Client: Which surface does the binder cover? The target is a DUF4065 domain-containing protein from a Euryarchaeota archaeon.

Target sequence: MPANPAIPTKHGSMSLEQLAEMQPGMARLMVEYSERFWILYYAAKAGNWPLAKYEHSEMMKLGQIVPIVRPKYADGMAEFEATHMEPLLAAITANDWPAFEHAYHEAIAGSDAMHDKFAKSFIRFRLPPEAPPWIEFDPNPRPRR

Starting minibinder: SNVSYKLLEIILINLAYRISKGEDIDKFQKYVLKGAEKENKEDIKKFIDELKEKLKGMSEEEKVKFLVEKLIEYRKLQ

Structure prediction before any mutation:
């Protein structure tokens, strides 16, 4: 059997190599990760702790894909998550805005350090001054009429 | 906490591909478990440990074939 067998999909057969190469790279994973990080801040600031918990959870799901598809970043991602995502979760669980705000800005500094470590110093996450305008952040939104 | 079929597919694809390039299963498992969510970690470990047991004694080519057949089975469950 060839080392690269055909794998059926609903759109036709694909090789193992095609499936592996279609896996997201670090840059694509970080587009969603950073957008959720933006939403996360304004969710917590508005006291929408269920939304903050949801965004944190979705970020962690993205993080667990990193070591599978991009092992080069596995140790760095695990360190970032242990150092910064764990304190954020603790603050979210406690509904503790001052703790959350502190941990959030520490995470931004940690992101800068990570980008420096991987020779990507031209990449800096900065918290936008406004929330994403298409998301309702009110934890008790009124029904639409 | 049950690990999603999509995550298991991603694991199978990448494990099969890395073995086809001569990479070490134990190193792969270490990195996957390091990134796993706490609630999923034992299920993921069990999944990979069972694969490792079934792969024992196989050549590299046989391991890739087995993992691809497993991937195809998992895709049919969706």
């Amino acid at each position: 059997m060839p080392a690269n067998p055909a794998i059926p999909t609903k759109h036709g057969s694909m090789s193992l190599e095609q499936l592996a190469e279609m896996q997201p790279g670090m840059a694509r994973l970080m587009v969603e990760y950073s957008e959720r990080f933006w939403i996360l801040y304004y969710a917590a600031k508005a006291g929408n702790w269920p939304l903050a918990k949801y965004e944190h959870s979705e970020m962690m799901k993205l993080g667990q894909i990193v070591p599978i598809v991009r092992p080069k970043y596995a140790d760095g991602m695990a360190e970032f998550e242990a150092t910064h995502m764990e304190p954020l979760l603790a603050a979210i669980t406690a509904n503790d805005w001052p703790a959350f705000e502190h941990a959030y800005h520490e995470a931004i500094a940690g992101s800068d350090a990570m980008h420096d470590k991987f020779a990507k110093s031209f990449i800096r996450f900065r918290l936008p001054p406004e929330a994403p305008p298409w998301i309702e952040f009110d934890p008790n939104p009124r029904p639409r009429r | 906490s049950n690990v999603s079929y999509k995550l298991l597919e991603i694991i199978l694809i990448n494990l099969a591909y890395r073995i086809s390039k001569g990479e070490d299963i134990d190193k792969f498992q270490k990195y996957v478990l390091k990134g796993a969510e706490k609630e999923n970690k034992e299920d993921i470990k069990k999944f990979i440990d069972e694969l490792k047991e079934k792969l024992k004694g196989m050549s590299e080519e046989e391991k890739v074939k087995f993992l691809v057949e497993k991937l195809i089975e998992y895709r049919k469950l969706q």

Consultant: It covers a largely nonpolar patch, including the target's helical stretches from Leu16 to Ala20 and around Ile68, plus the loop bearing Ile7 and Pro8. All structures and outcomes here are computed predictions, not laboratory measurements.

Client: The first trial changes the binder by Ala36Thr + Glu61Trp. What do those residues touch?

Consultant: Ala36, in a loop, grazes target Gln64, and Glu61, in helix 4, grazes target Met1. The pair gives a predicted loss. The binder cannot be placed reliably, so the cause is unclear.

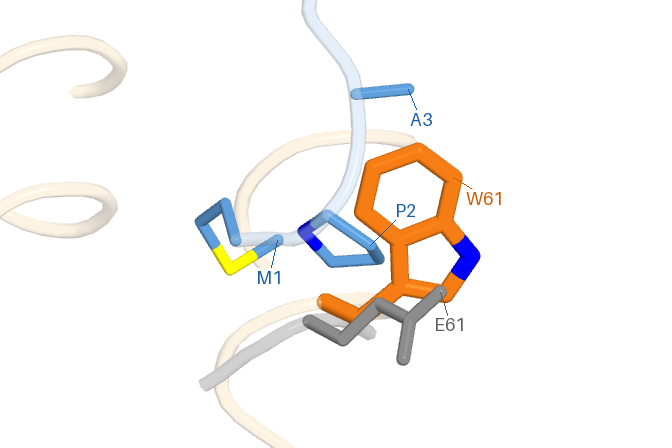
Glu61Trp near target Met1, Pro2 and Ala3, with the old side chain gray, the new one orange and target residues blue. Only one of the repeated predictions is pictured each time, with dashes for its possible hydrogen bonds; a bond that most other predictions lack is treated as absent in the text.

Client: What about Glu37Asp?

Consultant: This loop glutamate lies against target Gln64 and hydrogen-bonds to it, including through its own backbone. The prediction is essentially unchanged. Aspartate keeps those interactions, so the shorter reach seems not to matter.

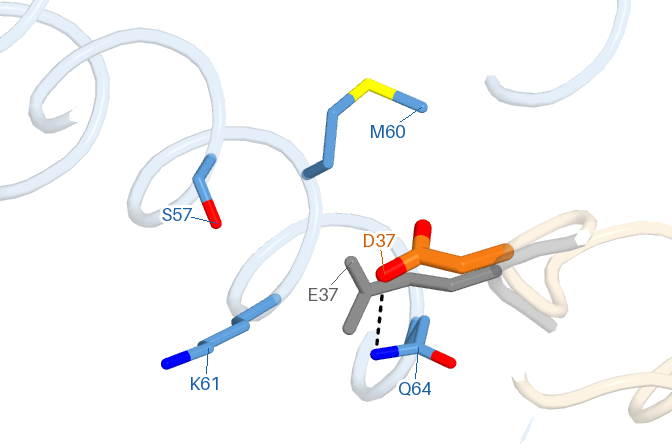
Glu37Asp beside target Met60, Lys61 and Gln64.

Client: And Ile13Leu, in helix 1?

Consultant: Ile13 rests on target Leu19 and Ala20. Leucine brings a predicted gain and enters the working design. It meets target Leu19 and Gln23, while binder Asn14 picks up a hydrogen bond to that glutamine. Branching farther from the backbone may fit this surface better.

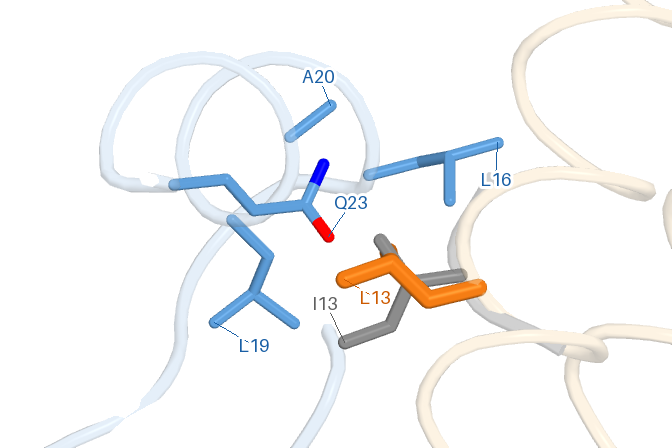
Ile13Leu among target Leu19, Ala20 and Gln23.

Client: How does Asn14Tyr + Glu37Leu fare?

Consultant: Besides its bond to target Gln23, Asn14 touches target Ile68; Glu37 still holds target Gln64. Together they yield a predicted gain, and both are carried forward. Tyr14 spans target Ala20, Gln23, Ile68 and Val69 and hydrogen-bonds to the Ala20 backbone. Leu37 keeps the backbone bond to Gln64 and adds target Met60. Both plausibly bury more nonpolar surface, but this trial cannot divide the credit.

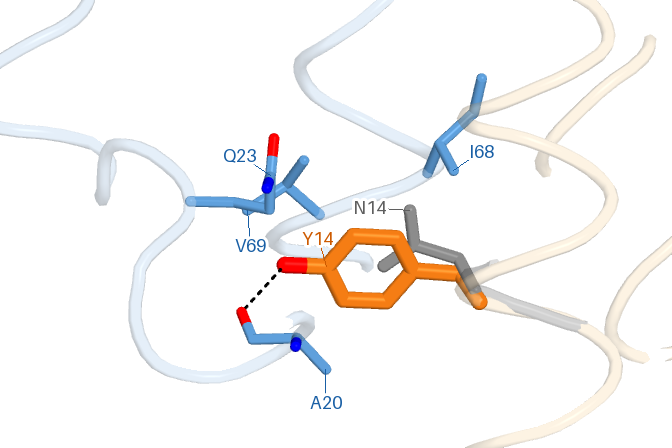
Asn14Tyr with target Ala20, Gln23, Ile68 and Val69.

Client: What happens with Val32Phe?

Consultant: Val32, in helix 2, sits against target Ile68. The result is a large predicted loss. Phenylalanine touches the same residue, so the contacts alone don't explain it; the ring may be too bulky for the space.

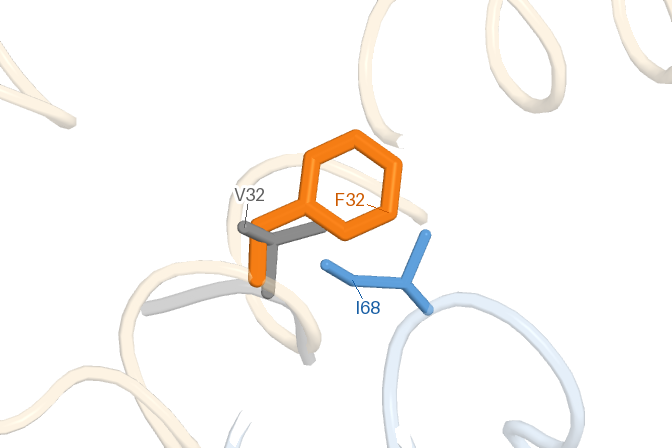
Val32Phe next to target Ile68.

Client: Take Lys6Pro + Tyr14Gln, both in helix 1.

Consultant: Lys6 has no lasting contact with the target, while Tyr14 bridges target Ala20 and Gln23 to Ile68 and Val69. A predicted loss follows. Gln14 retains only Ile68 and Val69, giving up the hydrogen bond. Pro6 makes no lasting contact either but could disturb the helix, so either change may be responsible.

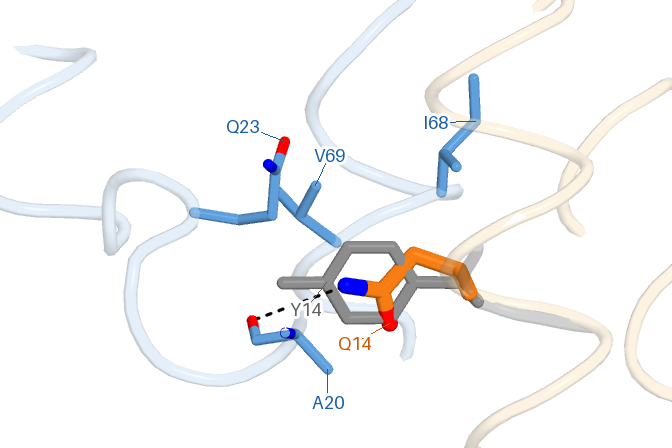
Tyr14Gln facing target Ala20, Gln23, Ile68 and Val69.

Client: And Leu37Gln?

Consultant: Leu37 lies along target Met60 and Gln64, its backbone bonded to the latter. Glutamine comes out as a predicted loss, although it keeps those contacts and adds a hydrogen bond to Gln64. Nonpolar contact seems worth more here than a bond that must compete with water.

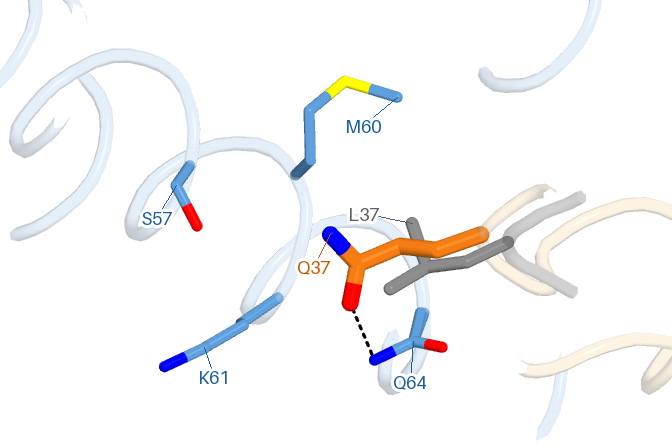
Leu37Gln alongside target Met60, Lys61 and Gln64.

Client: What does Tyr31Ile do?

Consultant: In the working design, this helix 2 tyrosine covers target Pro67 and Pro71. The prediction holds level, and tyrosine stays. Isoleucine covers the same prolines, suggesting that an aromatic ring is optional.

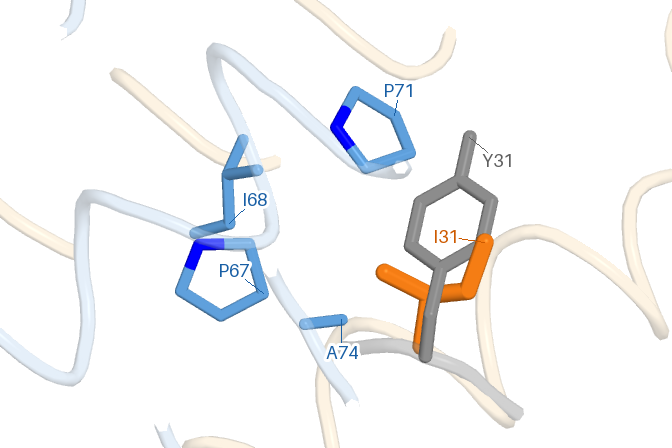
Tyr31Ile near target Pro67, Pro71 and Ala74.

Client: How about Leu13Glu?

Consultant: Leu13 now nestles among target Leu19, Ala20 and Gln23. This is a predicted loss. Glutamate still touches Leu19 and gains a hydrogen bond to the Ala20 backbone, but loses Gln23. Partly burying a charge on this greasy patch probably costs more than the bond returns.

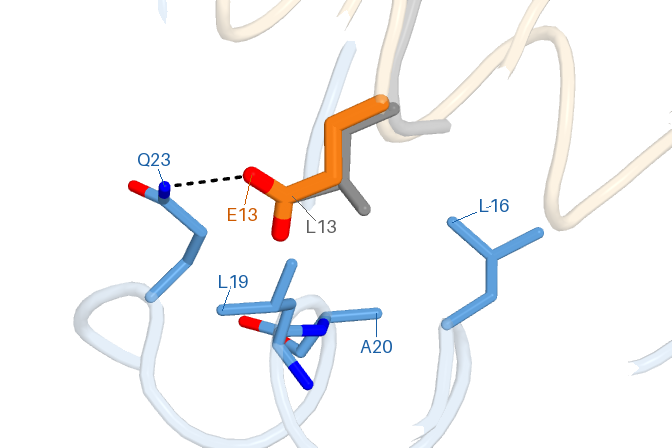
Leu13Glu among target Leu19, Ala20 and Gln23.

Client: And Arg18Glu, farther along helix 1?

Consultant: Arg18 hydrogen-bonds to the backbone of target Ile68 and Val69 and leans on target Pro71. Swapping it produces a predicted loss. Glutamate holds no stable contact, likely because it is shorter and cannot donate hydrogen bonds to backbone carbonyls as arginine does.

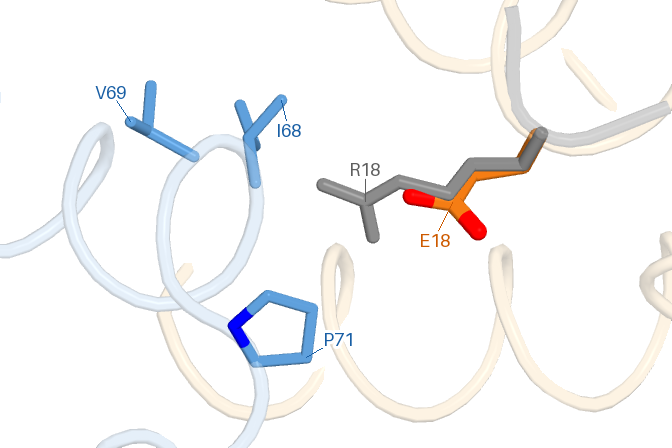
Arg18Glu opposite target Ile68, Val69 and Pro71.

Client: What of Ala16Leu + Arg18Gln?

Consultant: Binder Ala16 touches the target's Leu16, and Arg18 grips the backbone of target Ile68 and Val69. The predicted loss is large. The new leucine meets the same partner, Gln18 makes no lasting contact, and a salt bridge from binder Lys38 to target Glu86 disappears. Losing arginine probably hurts, and crowding at position 16 may add to it, but neither change is isolated.

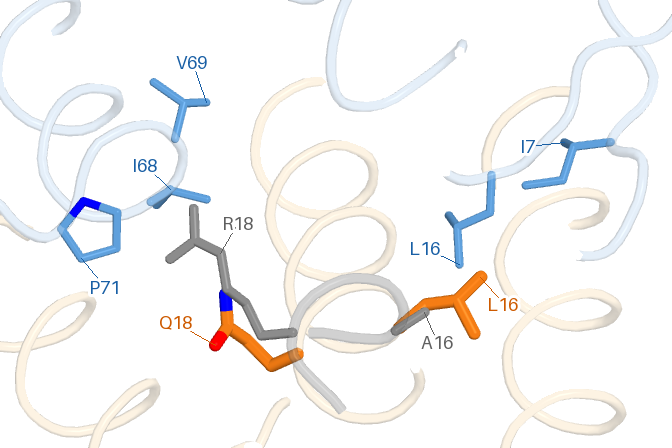
Ala16Leu + Arg18Gln with target Leu16, Ile68, Val69 and Pro71.

Client: How does Ile10Leu turn out?

Consultant: Ile10, in helix 1, contacts target Ile65 and Ile68. Here there is a predicted gain, so leucine joins the working design. It keeps both partners and extends to target Gln23 and Val69. With no change in size, the benefit probably comes from a shape that better fills the space between the target's helices.

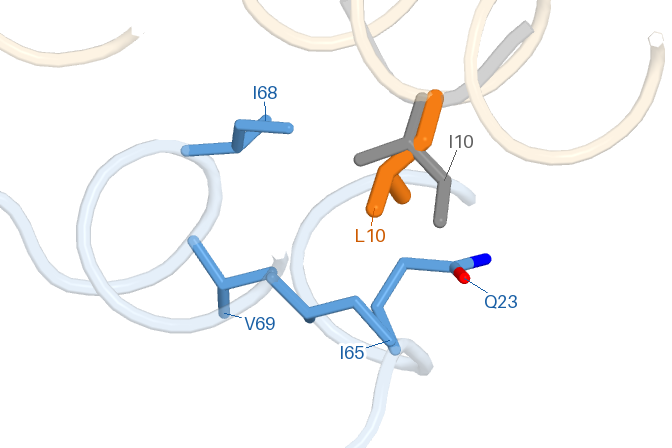
Ile10Leu amid target Gln23, Ile65, Ile68 and Val69.

Client: Now Leu13Tyr + Arg18Ile?

Consultant: Leu13 occupies the patch at target Leu19, Ala20 and Gln23, while Arg18 bonds to the backbone beside target Pro71. The combination suffers a large predicted loss, and its placement is too uncertain to read contacts from. Tyrosine might be oversized, and isoleucine's side chain cannot hydrogen-bond, but both explanations are conjecture.

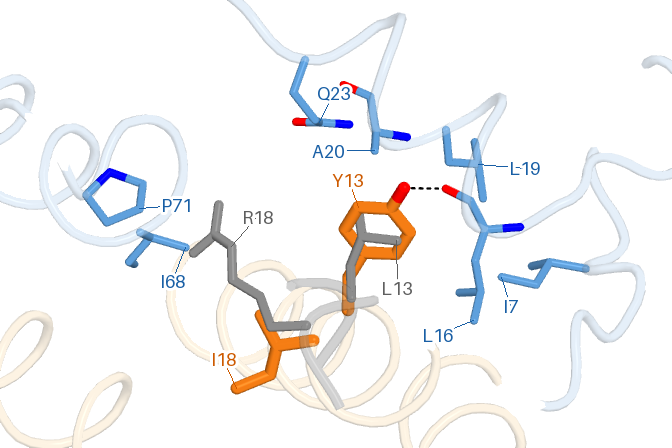
Leu13Tyr + Arg18Ile near target Leu19, Ala20, Gln23, Ile68 and Pro71.

Client: And Arg18Glu + Ile72Tyr?

Consultant: Arg18 has those same backbone bonds, and Ile72, in helix 4, rests against target Pro8. A large predicted loss results. Glu18 only brushes target Pro71, Tyr72 stays on Pro8, and binder Val68 loses target Leu16. The drop exceeds that for Arg18Glu alone, hinting that tyrosine adds harm, though the working design has since acquired Leu10.

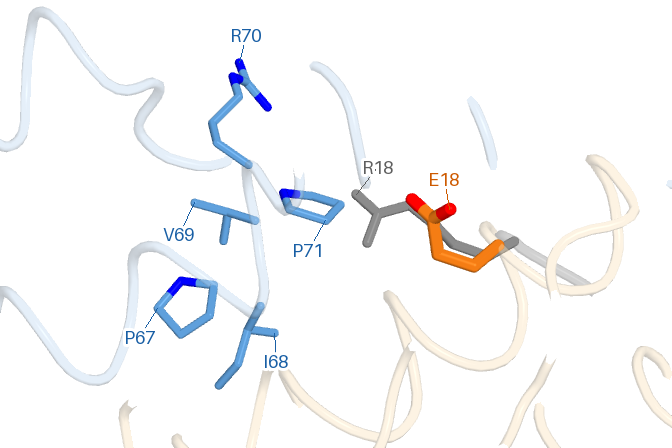
Arg18Glu beside target Ile68, Val69 and Pro71.

Client: What about Leu77Lys, near the end of helix 4?

Consultant: Leu77 does not consistently touch the target. The prediction hardly moves, and the change is not kept. Lysine also stays clear, which probably explains why its charge is tolerated.

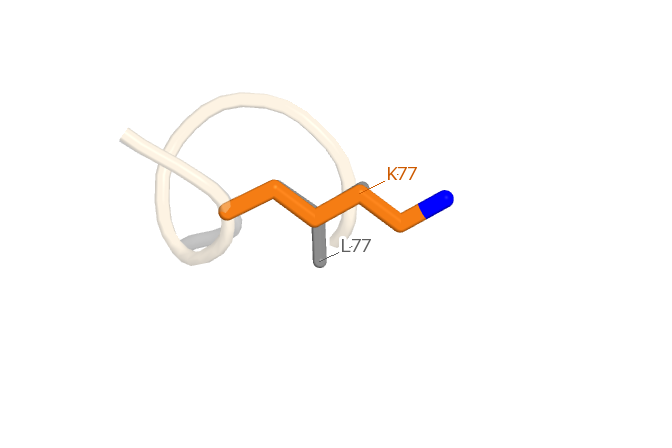
Leu77Lys, with no target residue close enough to draw.

Client: And Leu55Met, in helix 3?

Consultant: Leu55 lies away from the interface. With methionine there is no clear predicted gain or loss, so leucine remains. One nonpolar side chain replaces another, and neither engages the target.

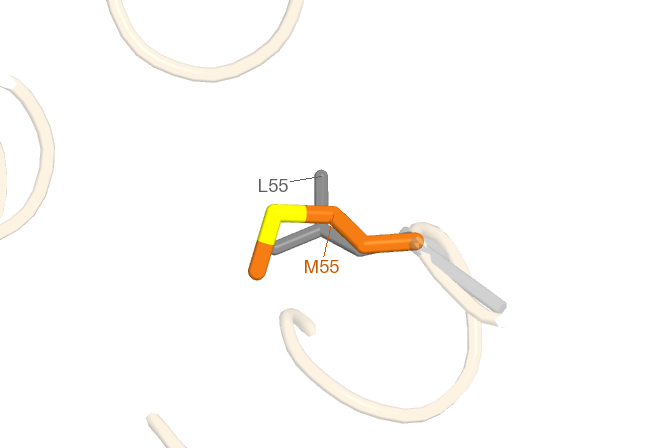
Leu55Met, with no target residue near enough to show.

Client: Does Glu9Ala matter?

Consultant: Glu9 is in helix 1 but has no regular partner on the target. The outcome is neutral in the predictions, leaving the working design as it is. Alanine finds no partner either, so the charge appears dispensable.

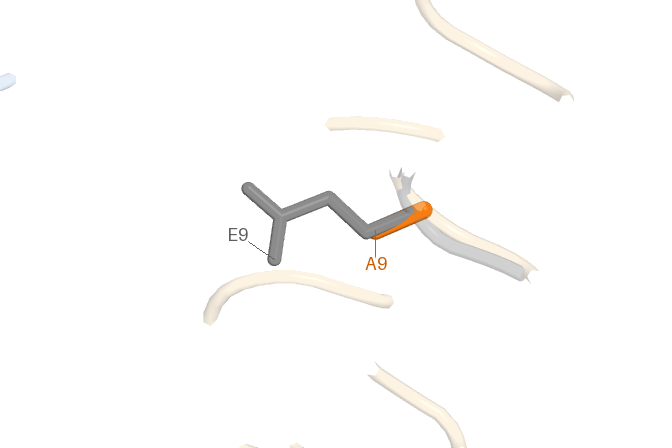
Glu9Ala, with no target residue in drawing range.

Client: What comes of Arg75Met?

Consultant: Arg75, in helix 4, hydrogen-bonds to the backbone of target Pro8. The two versions are predicted to be about equal, and arginine stays. Methionine gives up the bond but touches target Ile7, perhaps an even trade.

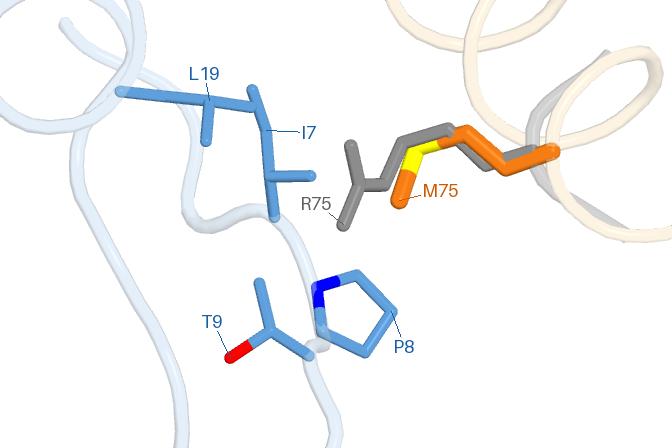
Arg75Met by target Ile7, Pro8 and Thr9.

Client: Which design is best overall?

Consultant: The one carrying Ile10Leu + Ile13Leu + Asn14Tyr + Glu37Leu, a large predicted gain over the start, with a confidently modelled interface.

Final sequence: SNVSYKLLELILLYLAYRISKGEDIDKFQKYVLKGALKENKEDIKKFIDELKEKLKGMSEEEKVKFLVEKLIEYRKLQ

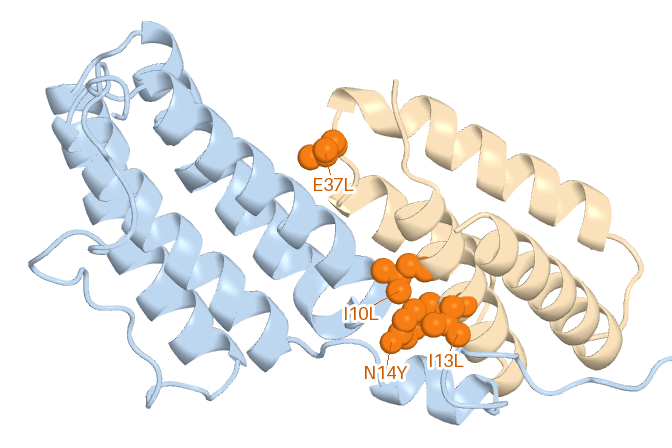
The whole final complex, with the target pale blue, the binder pale orange and side chains that differ from the start as orange spheres.

Client: So what does this target want from a binder?

Consultant: The predictions favor a close nonpolar fit along binder helix 1, secured by hydrogen bonds to the target's backbone. Leucine is preferred to isoleucine at position 10, against target Ile65, Ile68 and Val69, and at 13, against target Leu19 and Gln23. Tyr14 bridges the target's helices, though its benefit is seen only in paired changes. Position 18 favors arginine's reach and hydrogen-bond donors, since every trial replacing it is a predicted loss.

Beyond that helix, the predictions favor a compact side chain at 32, facing target Ile68, and leucine over glutamine at 37, by target Met60. Binder positions 9, 31, 55, 75 and 77 tolerate the substitutions tried. The things to avoid are an acid at 13 or 18, a bulky ring at 32, and giving up nonpolar fit at 13 or 37 merely to add a hydrogen bond.